Engineer: The target is the DUF7718 domain-containing protein from Euryarchaeota archaeon.
Target sequence: MEEAERQTVWLRKTERVDSLRIIRDGRVRFYSYTYRVKDRGRWKPVVRWDNYDSQPHVDKYDENGGLIEQRPAMAKELKEVVHLATIFRRNLMAMDLAEL
Starting nanobody: QVQLQESGGGLVMTGGSLRLSCAVSGRYLRFDFIAWFRQAPGKEREFVSGMILFLGSTYSADSVKDRFTISRDKTKNTVYLQMNSLKPEDTAVYYCAAVRNIDYDEFRDDDYMSYWGQGTQVTVSS

Co-folded model of the target and the binder:
């Protein structure tokens, strides 16, 4: 039995983390945590942590929603992603993905 | 780079059917959302039907929801639009569009799509 759980964690008026989790048999099987910023009236993804391909990944996006970089990463919890986004904000784009 | 290629358009009589295809090719072919938009001459481009690929959830504009069905073939990286009971008002260029990271509040807005095909003409005659 699968259940989808969505949540938004607001950091500022123009910055948020969107969470989607798929729960199966009482366990989180899949997750996606996206740090988004509002830029010129549009919400844009900056960095996403997810495990949709059975291995945790982190993705960086350009201003048009294109994929700049994707690499394997350690699994993360929502609290960790919120912490990183709160501290580094847009600087997440410049960070080495291995540190994320 | 990513390419979206539509096919299956053409001329059909009122009441007829067509199936459009959108083939996705390139590197990093994981997208959250793929959708069909259309634009008739002199009109704004409008959302037709879309699919959240990970969830399989589908969405269609009210004007087509009982006649058009979006589906996909996971093995071919291809999304389809089955169009039944076609009307002259369905005449338009149909575009396939995609986005890697869906915003669940804005996914019907063409400004949130990141990749676009060239379009395929559908003409429905009386």
């Amino acid at each position: 039995m699968e259940e989808a759980e969505r949540q938004t964690v607001w950091l500022r008026k123009t910055e948020r983390v969107d969470s989607l989790r798929i729960i199966r048999d009482g366990r989180v099987r899949f997750y996606s945590y996206t740090y988004r910023v509002k830029d010129r009236g549009r919400w844009k993804p900056v960095v996403r942590w997810d495990n949709y391909d059975s291995q945790p990944h982190v993705d960086k996006y350009d201003e048009n929603g294109g994929l700049i970089e994707q690499r394997p990463a350690m699994a993360k919890e929502l609290k960790e992603v919120v912490h990183l986004a709160t501290i580094f904000r847009r600087n997440l784009m410049a960070m080495d993905l291995a540190e994320l | 780079q990513v390419q979206l290629q539509e096919s299956g358009g053409g001329l059909v009589m009122t009441g007829g059917s067509l199936r459009l295809s959108c083939a996705v090719s390139g590197r990093y072919l994981r997208f959250d959302f793929i959708a069909w938009f259309r634009q008739a001459p002199g009109k704004e481009r409008e959302f037709v039907s879309g699919m959240i690929l990970f969830l399989g959830s589908t969405y269609s504009a009210d004007s087509v929801k009982d006649r058009f069905t979006i589906s996909r073939d996971k093995t071919k990286n291809t999304v389809y639009l089955q169009m039944n009971s076609l009307k002259p008002e369905d005449t338009a260029v149909y575009y396939c569009a995609a986005v890697r990271n869906i915003d669940y509040d804005e996914f019907r807005d063409d400004d949130y799509m990141s990749y676009w095909g060239q379009g395929t003409q559908v003409t429905v005659s009386s």
Every structure and every outcome we discuss is computed by a prediction model, and none has been tested in the lab. The first design is L55E/Y112W. L55 is in CDR2 and Y112 in CDR3. How does it fare?

Analyst: It is predicted to bind far more weakly, so the starting design stays the incumbent. There, Y112 lies against target R42, and its side chain hydrogen-bonds to the backbone of target W43. L55 only grazes target I22. With both mutations the model no longer places the binder with confidence, so there are no new contacts to read. Tryptophan is bulkier than tyrosine and has no hydroxyl, which may suit this spot poorly, but the pair doesn't show which mutation does the harm.

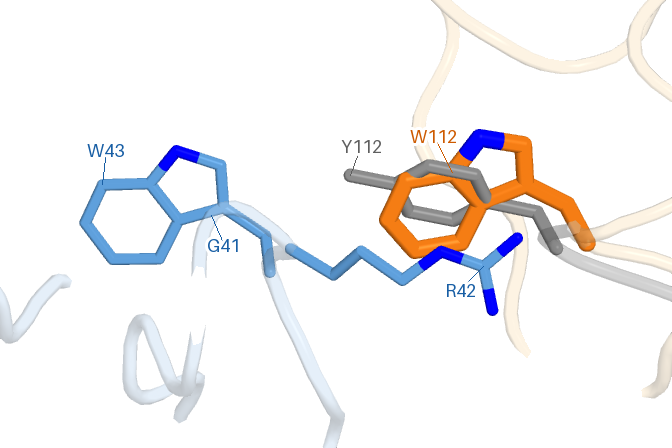
Y112W near target G41, R42 and W43, with the old side chain in gray, the new one in orange and the target's residues in blue. Only one of the repeated predictions is pictured each time, with dashes for its possible hydrogen bonds; only those that persist from model to model count as bonds in the text.

Engineer: Take L55D by itself, then, on the starting design. It puts a short acid at that CDR2 position.

Analyst: Predicted affinity decreases sharply, and the incumbent stands. Again the model finds no pose it trusts. An acid next to greasy target I22 sounds like a mismatch, yet L55 has so little contact there that losing it hardly accounts for so large a drop. The contacts leave this one unexplained.

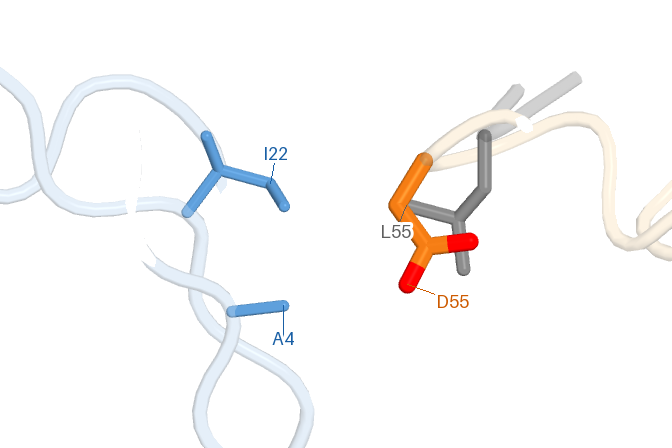
L55D, with target A4 and I22.

Engineer: Next is R100H in CDR3. R100's backbone hydrogen-bonds to target R48, and its side chain rests on target L67. What does histidine do?

Analyst: This design is predicted to bind better, and it becomes the incumbent. H100 keeps both contacts. Elsewhere, the backbones of F31 and F54 gain hydrogen bonds to target Y52 and R29, while R30 loses its salt bridges with target D50 and D59 and F54 comes away from target I22. Histidine is smaller than arginine and usually carries less positive charge, which may be easier to accommodate near target R48.

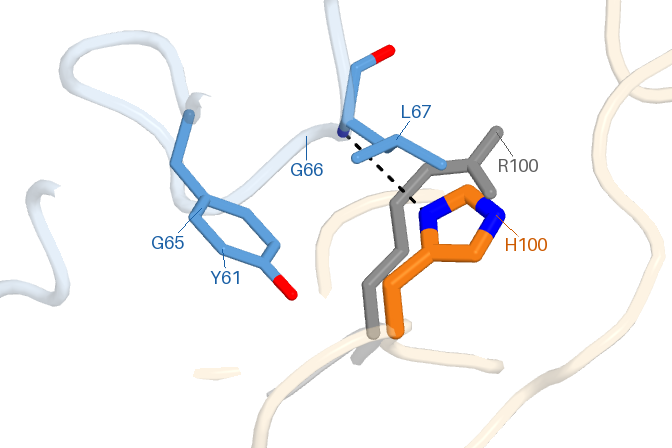
R100H beside target Y61, G65, G66 and L67.

Engineer: On that incumbent, the design is L55D/Y104F. L55 now packs against target I22, and Y104, in CDR3, sits on target R6 and L20.

Analyst: Predicted affinity increases, so both mutations are carried forward. D55 still touches target I22, and F104 still covers target R6 and L20. Y104's hydroxyl had no listed hydrogen bond to the target, so phenylalanine probably gives up little by dropping it. F54 regains target I22 and D103 now packs on target R36, though D105 loses a salt bridge with target R6. L55D failed alone on the starting design. Here both the background and the partner differ, so neither mutation can claim the gain.

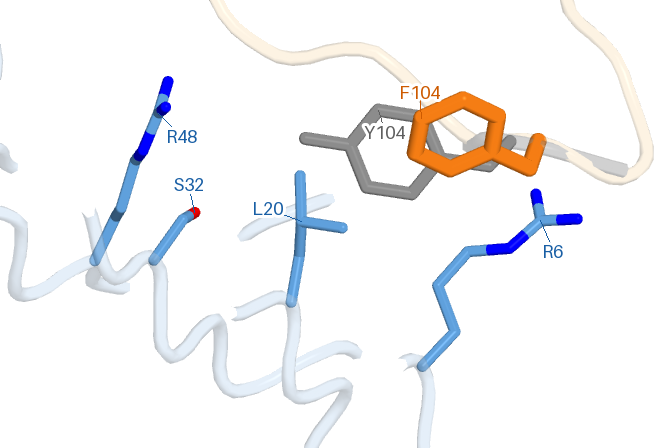
Y104F with target R6, L20, S32 and R48.

Engineer: Now Y28R/N101G. Y28 is in CDR1, against target L67 and Q70. N101 is in CDR3, where it hydrogen-bonds to target T34, R36 and Y61 and packs on target P45 and Y61.

Analyst: It is predicted to bind much more weakly, and the incumbent is unchanged. No trustworthy pose comes out, so the new contacts are unknown. Glycine has no side chain, so it can't replace what N101's side chain offers, and that is a likely part of the loss. Y28R changes at the same time, so its share can't be separated.

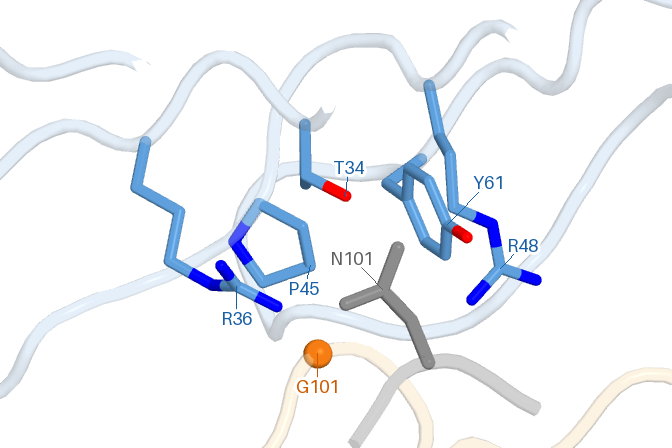
N101G with target T34, R36, P45, R48 and Y61.

Engineer: What about R30M/Y112F? R30, in CDR1, packs on target Y52, forms a salt bridge with target D53 and hydrogen-bonds to target Q55. Y112 still lies on target R42.

Analyst: Predicted affinity falls by a large margin, and the incumbent holds. M30 still packs on target Y52 and D53, but an uncharged side chain can't make the salt bridge, which probably matters beside an acid. F112 makes only slight contact with target R42. The backbone hydrogen bonds from F31 to target Y52 and from F54 to target R29 disappear too. The two mutations can't be told apart here.

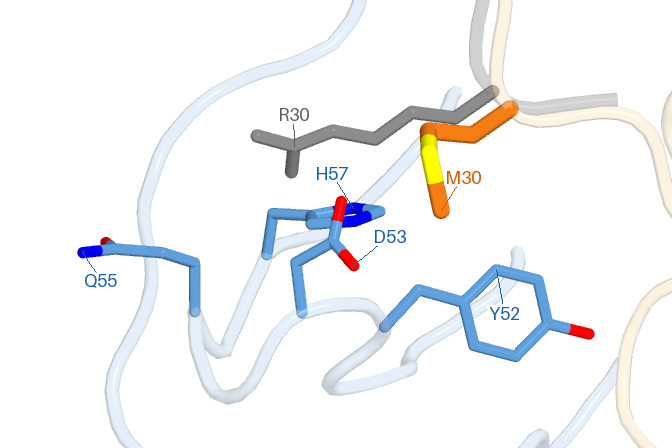
R30M near target Y52, D53, Q55 and H57.

Engineer: Then F31L/N101V. F31, in CDR1, reaches target Y52 through its backbone. At 101, valine would give up asparagine's polar group.

Analyst: The design is predicted to bind more tightly and becomes the incumbent. V101 loses the hydrogen bonds to target T34, R36 and Y61, but packs on target T34, P45, R48 and Y61. L31 keeps its backbone hydrogen bond. Around them, H100 adds contacts with target Y61 and G66, and D103 forms a salt bridge with target R36 and is no longer close to the like-charged target D18. A compact greasy side chain may suit the pocket at 101 better than a polar one, though F31L came along with it.

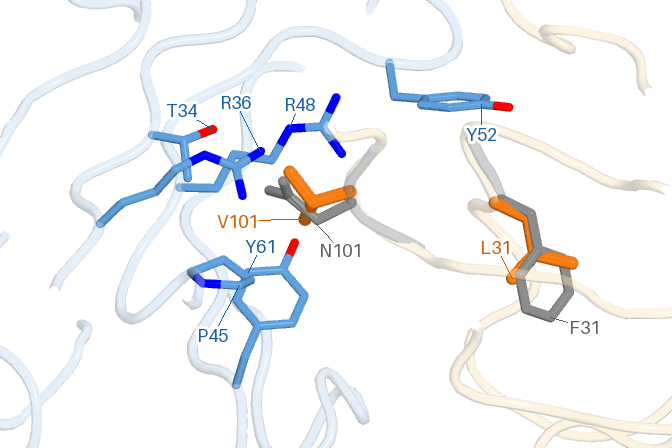
N101V and F31L with target T34, R36, P45, R48, Y52 and Y61.

Engineer: R30K/I102V keeps the charge at 30 and trims the side chain at 102, in CDR3. In the incumbent, R30 packs on target Y52 and hydrogen-bonds to target Q55 and H57, and I102's backbone hydrogen-bonds to target R36.

Analyst: Predicted affinity is about the same, so the incumbent isn't replaced. K30 stays on target Y52 and trades the hydrogen bonds for salt bridges with target D50 and D59. V102 keeps the backbone hydrogen bond. D103 loses its salt bridge with target R36. Lysine carries the same positive charge as arginine, which likely helps it find acidic partners here.

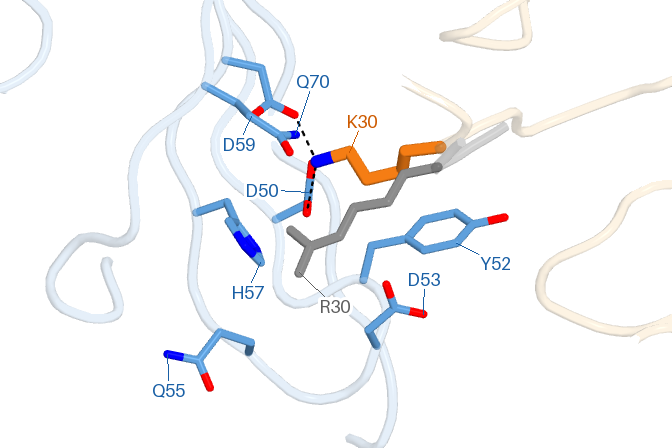
R30K with target D50, Y52, D53, Q55, H57, D59 and Q70.

Engineer: The same R30K now comes with R108L. R108 is in CDR3 and has no steady contact with the target.

Analyst: This one is predicted to bind worse, and the incumbent stays. K30 again pairs with target D50 and D59 and packs on Y52, but it also sits near the like-charged target R48. L108 touches nothing steadily either. The backbone hydrogen bonds from L31 to target Y52 and from F54 to target R29 are lost, as is D55's contact with target I22, while D103 gains packing on target R36. Those losses may explain the drop, but not which mutation causes them.

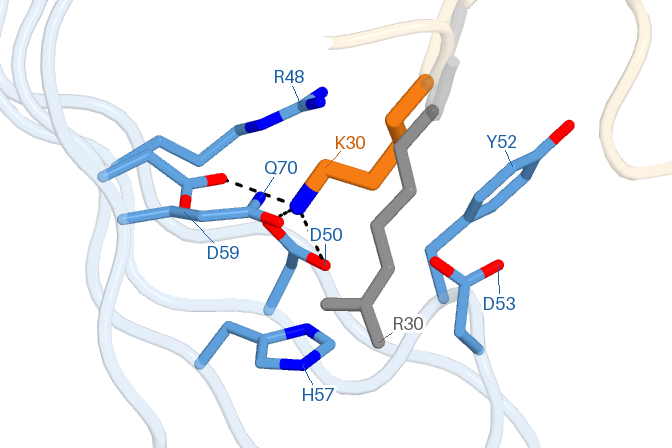
R30K with target R48, D50, Y52, D53, H57, D59 and Q70.

Engineer: D103F is a single mutation in CDR3. It swaps the acid that pairs with target R36 for a large aromatic ring.

Analyst: Predicted affinity decreases, so D103 stays. F103 gains plenty of surface, packing on target R16, R36 and W43. Y28 also reaches target I68, and D105 forms a salt bridge with target R6. The binding still weakens, probably because this positively charged patch favors a negative charge over added bulk.

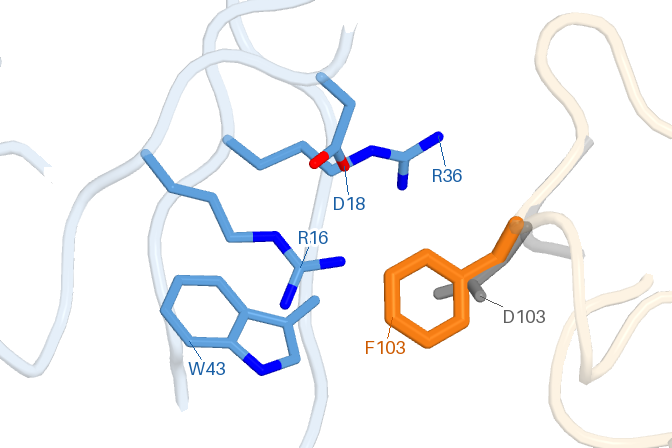
D103F near target R16, D18, R36 and W43.

Engineer: At the end of CDR3, S114's side chain hydrogen-bonds to the backbone of target N64 and G65. The design is S114D.

Analyst: It is predicted to bind far worse, and the incumbent remains. D114 only packs on target G65, with both hydrogen bonds gone. The damage spreads: R30 leaves target Y52, while F54 loses its packing on target F30 and its backbone hydrogen bond to target R29. Aspartate is bigger than serine and charged, which may be too much for this site.

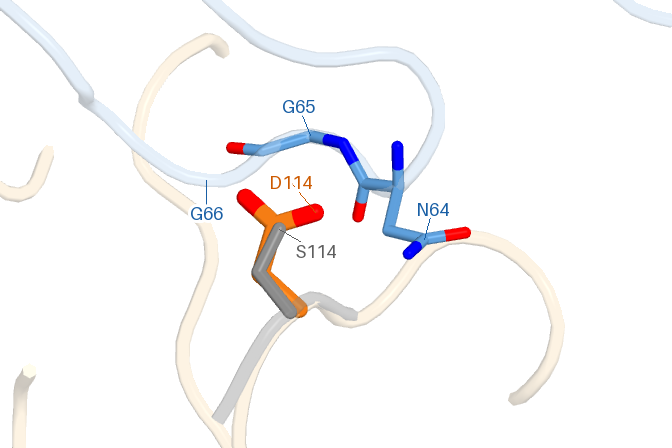
S114D beside target N64, G65 and G66.

Engineer: V101I adds a single carbon to the side chain that packs on target T34, P45, R48 and Y61.

Analyst: Predicted affinity goes down, and valine is kept. I101 touches the same four target residues, so its own contacts don't show the problem. The listed change is D103's lost salt bridge with target R36. The extra bulk may crowd a snug site, but that is only an inference.

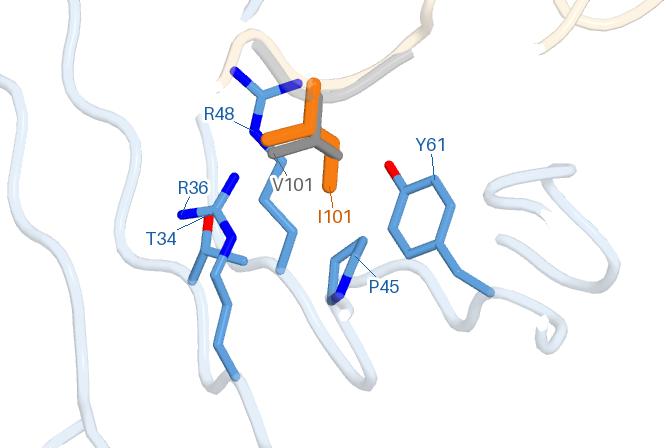
V101I with target T34, R36, P45, R48 and Y61.

Engineer: Y28E replaces the CDR1 tyrosine on target L67 and Q70 with an acid.

Analyst: The prediction barely moves, so the incumbent is retained. E28 has only faint contact with target H57, L67 and Q70, and D55 leaves target I22. In return, R30's backbone hydrogen-bonds to target R48, D32 hydrogen-bonds to target Y52, and Y115's side chain hydrogen-bonds to the backbone of target L67. These gains may offset the lost packing.

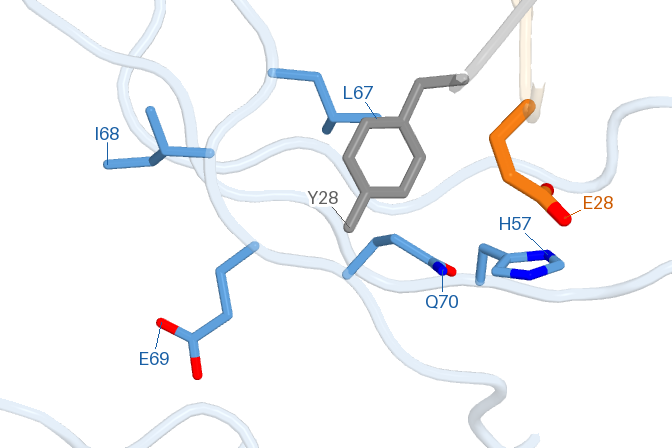
Y28E with target H57, L67, I68, E69 and Q70.

Engineer: S114G/Y115H changes two neighbors in CDR3. Y115 lightly touches target G66 and L67.

Analyst: The pair is predicted to bind more weakly, and isn't adopted. G114 has no side chain to hydrogen-bond to the backbone of target N64 and G65, a likely cost. H115 has no steady contact, and H100 loses target G66. How much each mutation contributes remains open.

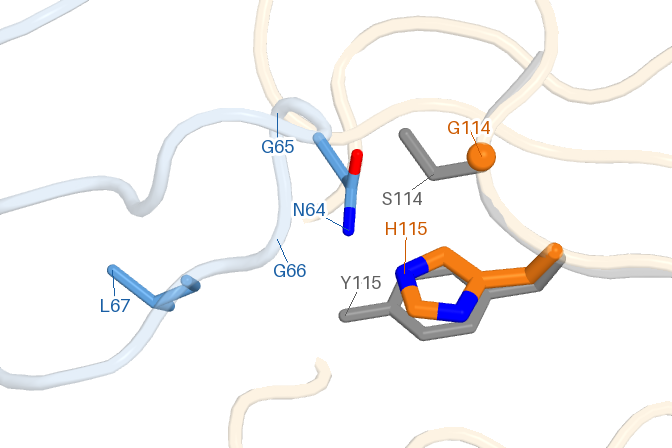
S114G and Y115H near target N64, G65, G66 and L67.

Engineer: R30K/F33A pairs the lysine with a cut at F33, a CDR1 residue with no steady target contact.

Analyst: Predicted affinity drops, and the incumbent stands. K30 makes the same contacts as it did alongside I102V: salt bridges with target D50 and D59, and packing on target Y52. D103's salt bridge with target R36 is lost, as it was then. That earlier pair held level, so the contacts don't explain this drop. F33 may help support the loop from within, but the pair can't prove it.

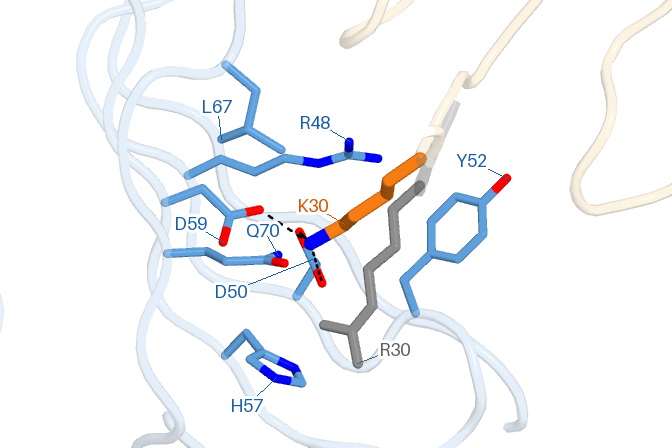
R30K with target R48, D50, Y52, H57, D59, L67 and Q70.

Engineer: L31R/D103Y adds a positive charge in CDR1 and removes a negative one in CDR3.

Analyst: It is predicted to bind far worse, so neither mutation is kept. The model can't settle on a pose, and new contacts can't be read. Tyrosine can't replace D103's salt bridge with target R36, which probably contributes, but the effect of L31R isn't isolated.

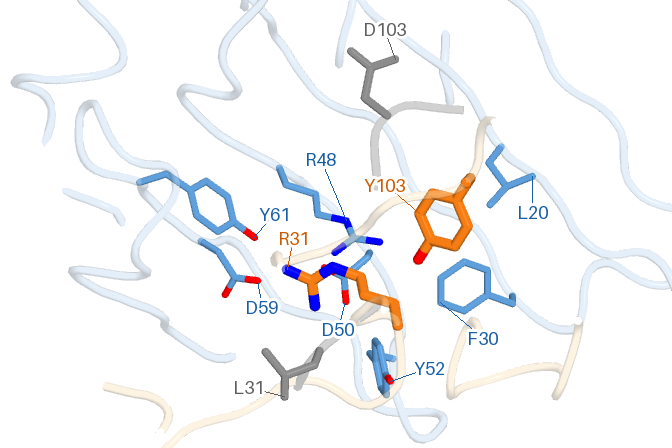
L31R and D103Y laid onto the earlier design's pose, with target L20, F30, R48, D50, Y52, D59 and Y61.

Engineer: I52L/S114N joins a mutation at I52, a CDR2 residue with no steady target contact, to asparagine at 114.

Analyst: This design is predicted to bind less well, and the incumbent continues. N114 keeps its hydrogen bond to the backbone of target N64 but only packs on target G65. L52 has no steady contact, and F54 loses target Y52. Asparagine is polar like serine but larger, which may be a poorer fit, though I52L could share the blame.

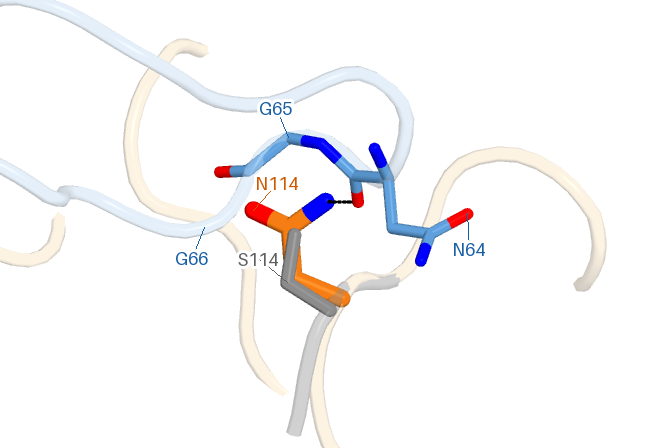
S114N with target N64, G65 and G66.

Engineer: I102P puts a proline where the CDR3 backbone hydrogen-bonds to target R36.

Analyst: Predicted affinity decreases greatly, and isoleucine stays. That hydrogen bond is still there, and D55 gains a salt bridge with target R6. However, L31 and F54 lose their backbone hydrogen bonds to target Y52 and R29, and D55 leaves target I22. Proline's ring stiffens the backbone, which may disturb how the loops settle.

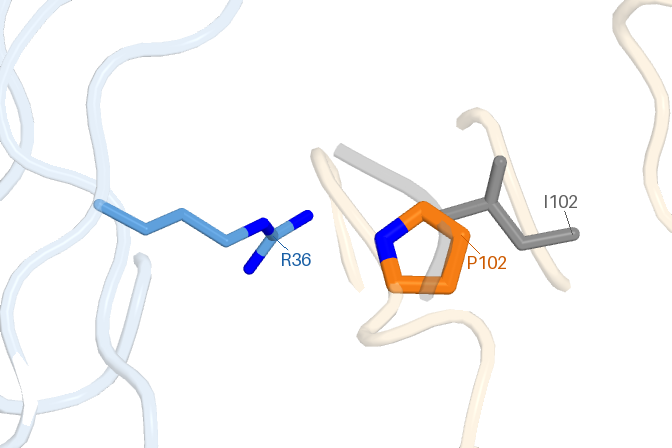
I102P beside target R36.

Engineer: L29T makes a CDR1 residue polar. L29 has no steady target contact.

Analyst: Predicted binding is essentially unchanged, so the incumbent isn't replaced. T29 doesn't reach the target either. F54 loses its packing on target Y52, with no visible penalty. A position this far from the interface would be expected to matter little.

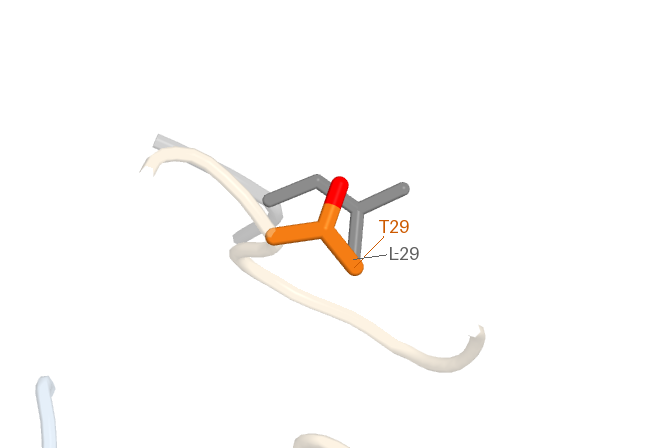
L29T, with no target residue close enough to be drawn.

Engineer: Which design finishes best?

Analyst: The one carrying F31L, L55D, R100H, N101V and Y104F. It is predicted to bind far better than the starting design, in a confidently modelled pose.
Final design: QVQLQESGGGLVMTGGSLRLSCAVSGRYLRLDFIAWFRQAPGKEREFVSGMILFDGSTYSADSVKDRFTISRDKTKNTVYLQMNSLKPEDTAVYYCAAVHVIDFDEFRDDDYMSYWGQGTQVTVSS

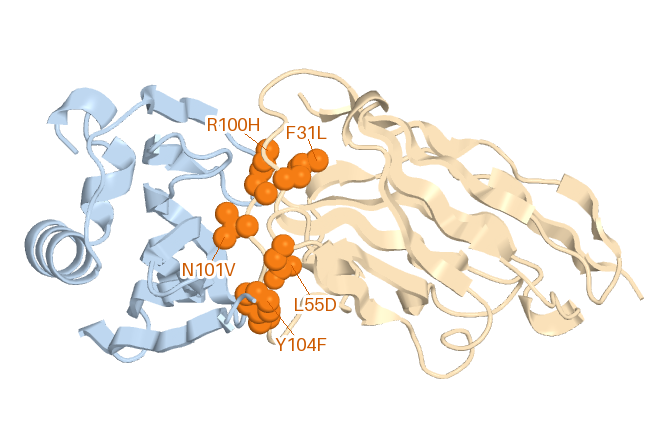
The whole final complex, with the target in pale blue, the binder in pale orange and the side chains that differ from the start as orange spheres.

Engineer: What does this target want from a binder?

Analyst: The predictions favor a CDR3 that matches the target patch by patch. At 101 they favor a compact greasy side chain against target T34, P45, R48 and Y61. Valine arrived in a winning pair, and isoleucine alone was worse. At 103 they favor an acid facing target R36, since phenylalanine alone lost ground despite more packing. At 114 they favor small, polar serine: aspartate alone did great harm, and glycine and asparagine both sat in weaker pairs.

Histidine is preferred to arginine at 100. Phenylalanine at 104 suits target R6 and L20, though it was only tried with L55D. That aspartate at 55 depends on context, having failed alone on the starting design. Y112 is best kept against target R42, as both replacements sat in much weaker pairs.

In CDR1, position 30 favors a positive charge near target D50, D53 and D59. Arginine is the safer choice, because lysine at best held level. D32, D109 and D111 were never varied, but their modelled salt bridges with target R48 and R42 are a reason to leave them alone.

Positions 28 and 29 look more forgiving, at least to Y28E and L29T. What to avoid is proline at 102, bulk that replaces the acid at 103, and a charge at 114.